Researcher: The binder covers a surface of strands and loops, where exposed aromatic rings lie among arginines and lysines, on an Ssb-like OB fold single-stranded DNA binding protein.

The target is: MTIEDAKNQRSDITLQGTIEEKGEPRTVNTKYGETQVCDSYLKDETGRIKLTLWGEDIEKVKNGDTVSIQGAYTTTFRNEVQLNVPKKNGKLEVISN

The starting binder is: DRFLVNALIRMVKAQPPEYVLDAMDDALDSIADLEDQGKLTINDKYYFMAEMDDHLDELADNN

Modeller: Every structure and binding outcome here comes from computational prediction, and none from experiment. The binder meets that surface with helices 2 and 3. Each variant is compared with the parent, the best design so far.

Researcher: What does L21V+D25Y do in helix 2?

Modeller: It is predicted to destabilize the complex. Binder Leu21 rests against target Arg10 and Tyr73, while the shorter valine keeps only Arg10. Binder Asp25 forms a salt bridge with Arg10 and a hydrogen bond to the target's Thr76 backbone, and tyrosine makes neither. Either mutation could be responsible.

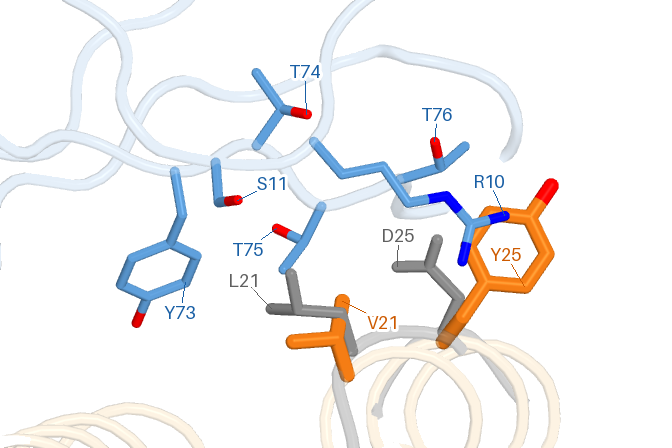
L21V+D25Y near target Arg10, Tyr73 and Thr76, with old side chains gray, new ones orange and target residues blue. Each close-up shows one of several predicted models, with close polar atoms joined by dashes; some don't hold up in repeat predictions, and the text doesn't count them.

Researcher: And L21E+K45N+D61S?

Modeller: Destabilization is predicted here too. Binder Glu21 gains a hydrogen bond to target Ser11 but leaves Tyr73. On helix 3, Asn45 lacks lysine's hydrogen bond to target Gln82, and Ser61 trades a salt bridge with target Lys88 for a hydrogen bond. The new contacts apparently fail to compensate.

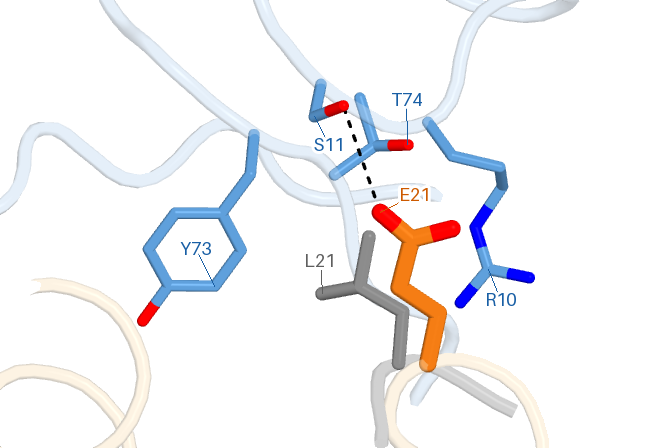
L21E beside target Arg10, Ser11 and Tyr73.

Researcher: How does D25N+L28K+E35R fare?

Modeller: It is predicted to destabilize the complex greatly. Helix 2 loses the salt bridges from positions 25 and 35 to target Arg10 and Arg78, and Lys28 gives up leucine's contact with target Phe77. Making this helix more positive probably suits the flanking arginines poorly.

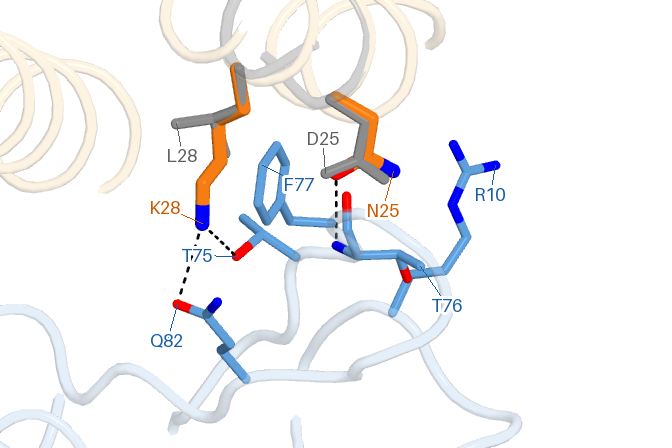
D25N and L28K with target Arg10, Thr75, Phe77 and Gln82.

Researcher: What about D25Y+I31V+K45E?

Modeller: The prediction is severe destabilization, with no reliable placement of the binder, so new contacts cannot be read. The parent uses Asp25 to hold target Arg10 and Lys45 to reach target Phe77 and Gln82, whereas its Ile31 only grazes Phe77.

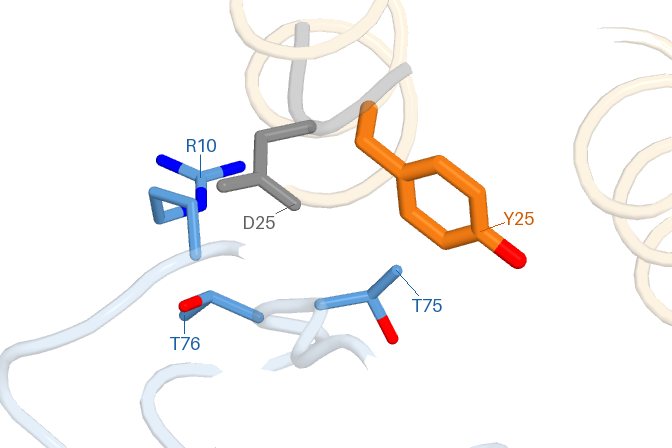
D25Y with target Arg10, Thr75 and Thr76.

Researcher: And E51D+D57N, on helix 3?

Modeller: Predicted stability is essentially unchanged, and the parent stays. The shorter Asp51 keeps the salt bridge to target Lys31. Binder Asn57 still lies against target Lys88 but loses the hydrogen bonds to that loop, at little apparent net cost.

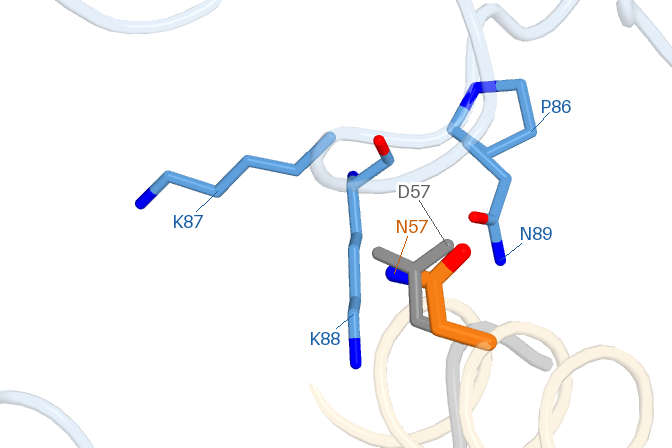
D57N beside the target loop from Pro86 to Asn89.

Researcher: What happens with M24Q+I31K+I42L?

Modeller: A large destabilization is predicted. Binder Gln24 settles against target Thr75, position 31 still only skims target Phe77, and position 42 shifts from Phe77 to target Arg26. Binder Leu21 and Asp25 also lose packing, so helix 2 may sit less well with polar replacements for its hydrophobic residues.

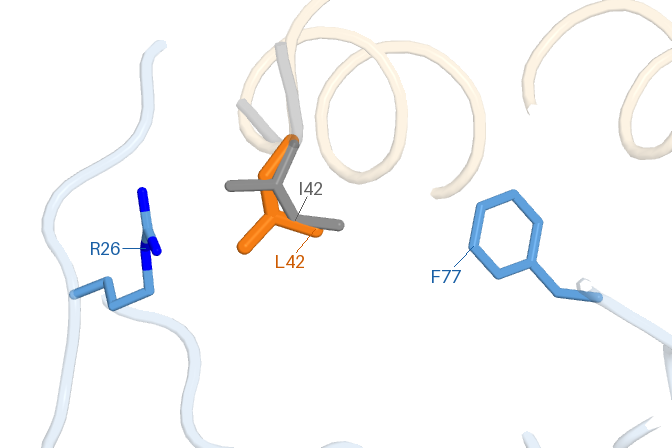
I42L with target Arg26 and Phe77.

Researcher: What of E35Q+K45Y+E51D?

Modeller: This variant is predicted to stabilize the complex and becomes the parent. Binder Tyr45 drops lysine's hydrogen bond to target Gln82 but sets a ring against Phe77. Binder Gln35 holds target Arg78 by a hydrogen bond instead of a salt bridge, and Asp51 stays paired with target Lys31. Aromatic packing is a plausible source of the gain, though no variant isolates it.

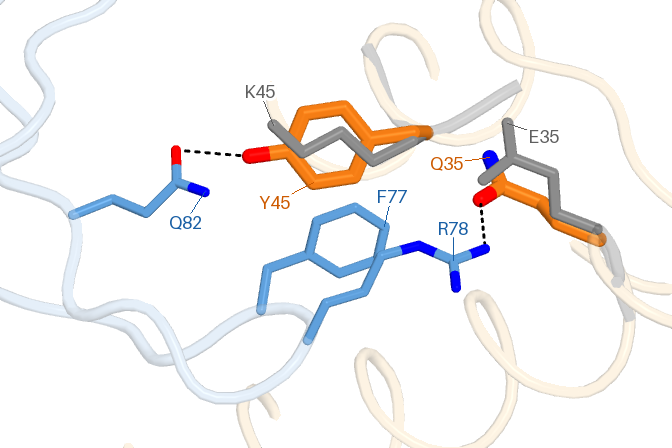
K45Y and E35Q with target Phe77, Arg78 and Gln82.

Researcher: How about A50V+L56W+D61Q?

Modeller: The complex is predicted to be about as stable, so these are not kept. On helix 3, Val50 adds contact with target Tyr32, and Trp56 extends to target Ser11 and Pro86. Binder Gln61, however, loses the salt bridge to target Lys88. Gains and losses may cancel.

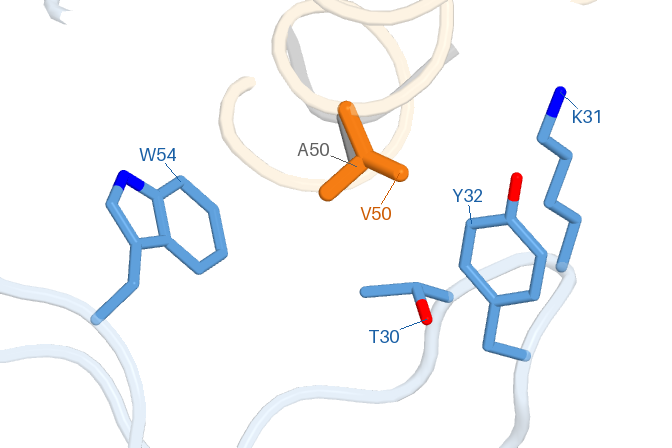
A50V among target Thr30, Tyr32 and Trp54.

Researcher: And L21E+I31P?

Modeller: The pair is predicted to destabilize the complex sharply. Binder Glu21 again leaves target Tyr73, Pro31 loses isoleucine's contact with target Phe77, and binder Asp25 lets go of target Thr75 and Thr76. Proline lacks the backbone hydrogen that a helix relies on, so it may distort helix 2.

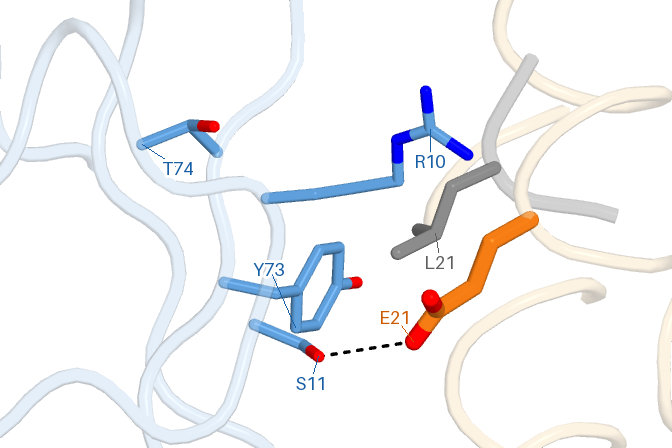
L21E near target Arg10, Ser11 and Tyr73.

Researcher: What does L56V+D57E do?

Modeller: It is predicted to be roughly neutral, leaving the parent in place. Binder Val56 meets target Tyr73 as leucine does, and Glu57 retains hydrogen bonds to target Lys88 and Asn89. Both preserve the original chemical character.

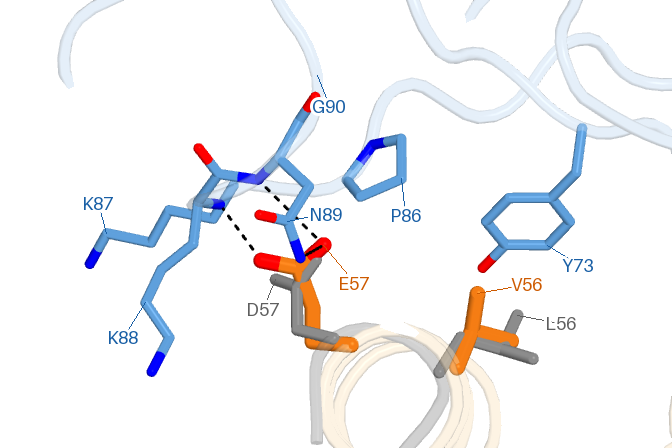
L56V+D57E with target Tyr73, Lys88 and Asn89.

Researcher: And M49Q+A60K?

Modeller: Together they are predicted to stabilize the complex, and both carry forward. On helix 3, Met49 only brushes the target, whereas Gln49 lies against target Trp54 and hydrogen bonds to Tyr73 and Asn84. Binder Lys60 reaches target Asp12 for a salt bridge that alanine cannot make. Each seems to supply a partner for nearby polar groups.

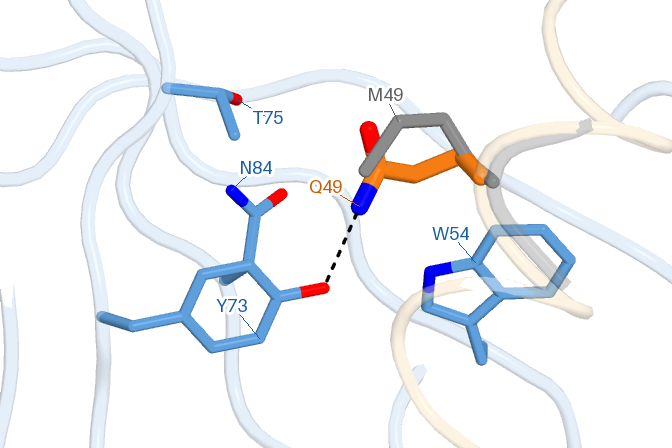
M49Q among target Trp54, Tyr73 and Asn84.

Researcher: What comes of Q35D+Y47Q?

Modeller: Strong destabilization is predicted. Binder Asp35 restores a salt bridge to target Arg78, but Gln47 loses the tyrosine's packing against target Thr30 and Lys31. Binder Gln49 also loses its hydrogen bond to target Tyr73. The missing ring is the likelier cause, although the shorter side chain at 35 could contribute.

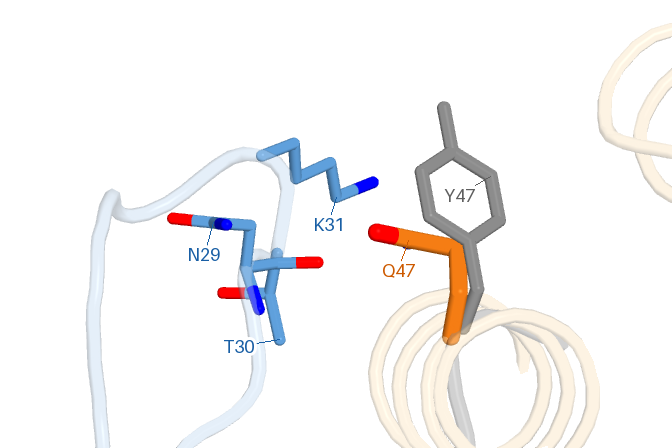
Y47Q beside target Asn29, Thr30 and Lys31.

Researcher: And Q49M+D51E, which restores two starting residues?

Modeller: That is predicted to destabilize the complex. Binder Met49 cannot keep the hydrogen bonds to target Tyr73 and Asn84, while either acid at 51 pairs with target Lys31. This suggests that glutamine matters at 49, without fully separating the two mutations.

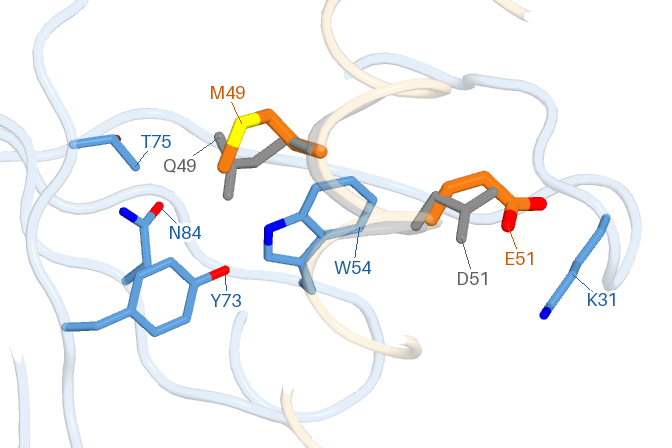
Q49M+D51E with target Lys31, Trp54, Tyr73 and Asn84.

Researcher: How does D29S+I42E+L56E compare?

Modeller: It is predicted to stabilize the complex, making it the new parent. Binder Glu42 turns simple contact with target Arg26 into a salt bridge, and binder Tyr46 gains a hydrogen bond to that arginine. Binder Glu56 stays against target Tyr73, and position 29 has no lasting contact either way. Charge pairing at Arg26 is the most plausible explanation.

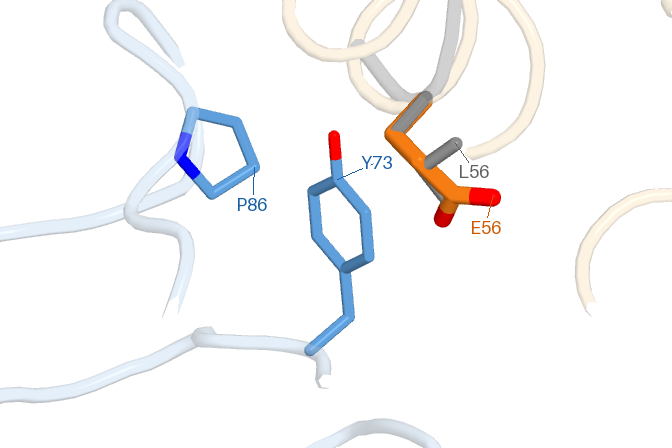
L56E beside target Tyr73 and Pro86.

Researcher: What about Y19K+S30T+D33S?

Modeller: No appreciable change in stability is predicted, and the parent is retained. These helix 2 positions make no persistent contact with the target before or after, which probably explains the tolerance.

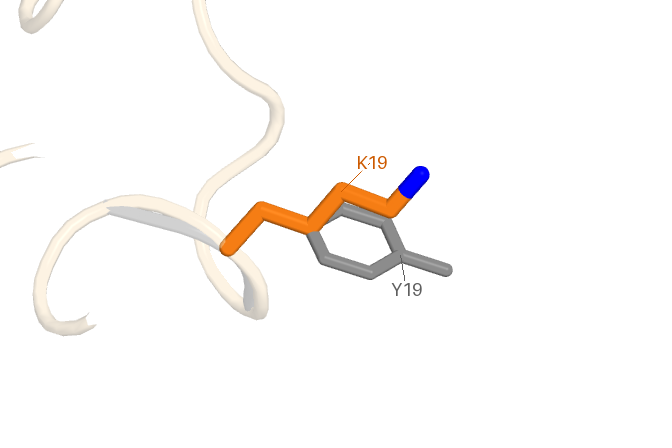
Y19K, with no target residue near enough to draw.

Researcher: And L28A+Y46G+Y47F?

Modeller: The complex is predicted to be heavily destabilized. Binder Tyr46 nestles among target Arg26, Val28, Val37 and Trp54 and hydrogen bonds to Arg26 and Asp39. Glycine removes nearly all of that and also favors helices poorly. Binder Ala28 loses leucine's packing against target Thr75 and Phe77. Binder Phe47 keeps tyrosine's contacts, so the two truncations are the likelier causes.

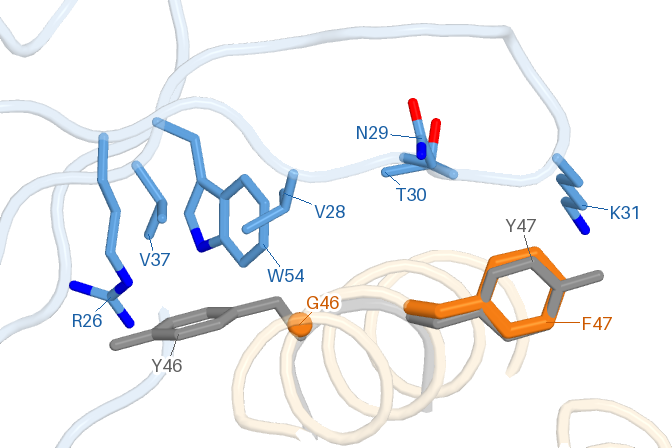
Y46G and Y47F with target Arg26, Val28, Thr30 and Trp54.

Researcher: What does L21Q+Y45M+D51Q do?

Modeller: It is predicted to destabilize the complex greatly, and the binder's position is too uncertain to describe new contacts. The mutations replace the leucine on target Arg10 and Tyr73, the ring on Phe77 and the acid paired with Lys31. Their shares cannot be separated.

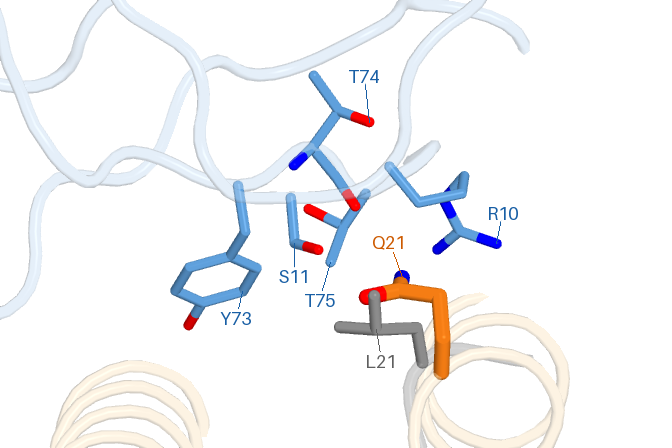
L21Q laid onto the parent's pose, near target Arg10, Ser11 and Tyr73.

Researcher: Which design is best overall?

Modeller: The one combining E35Q+K45Y+E51D, M49Q+A60K and D29S+I42E+L56E. Its complex is predicted to be far more stable than the starting one, with a confidently modelled interface.

Its sequence is: DRFLVNALIRMVKAQPPEYVLDAMDDALSSIADLQDQGKLTENDYYYFQADMDDHEDELKDNN

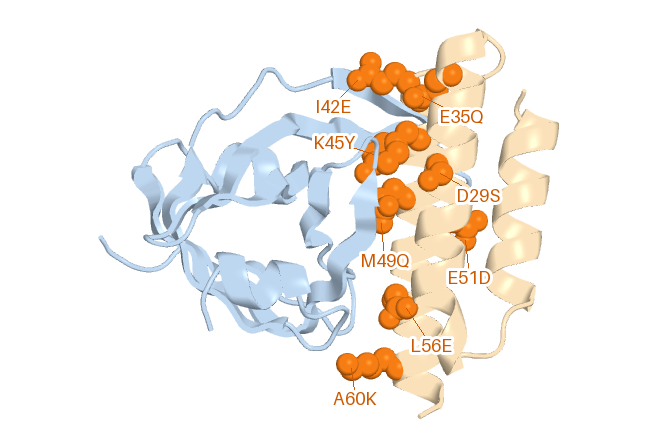
The final complex, with the target pale blue, the binder pale orange and side chains that differ from the start as orange spheres.

Researcher: What does this target want from a binder?

Modeller: The predictions favor substantial hydrophobic and aromatic side chains across the surface: binder Leu21 on target Tyr73, Leu28 and Tyr45 on target Phe77, Tyr46 beside target Trp54, and a ring at 47 against target Thr30 and Lys31. Among these, position 49 suits an amide that can hydrogen bond to target Tyr73 and Asn84.

Around that packing, they favor complementary charges: acids at binder 22 and 25 for target Arg10, at 36 for Arg78, at 42 for Arg26, at 51 for Lys31 and at 61 for Lys88, plus lysine at 60 for target Asp12. Binder position 56 accepts varied side chains, and 19, 30 and 33 appear tolerant.

They disfavor trimming the large contact residues, making position 21 polar, removing the acid at 25, adding positive charge near the target's arginines and putting proline in helix 2. Because the mutations come in groups, each of these preferences remains an inference.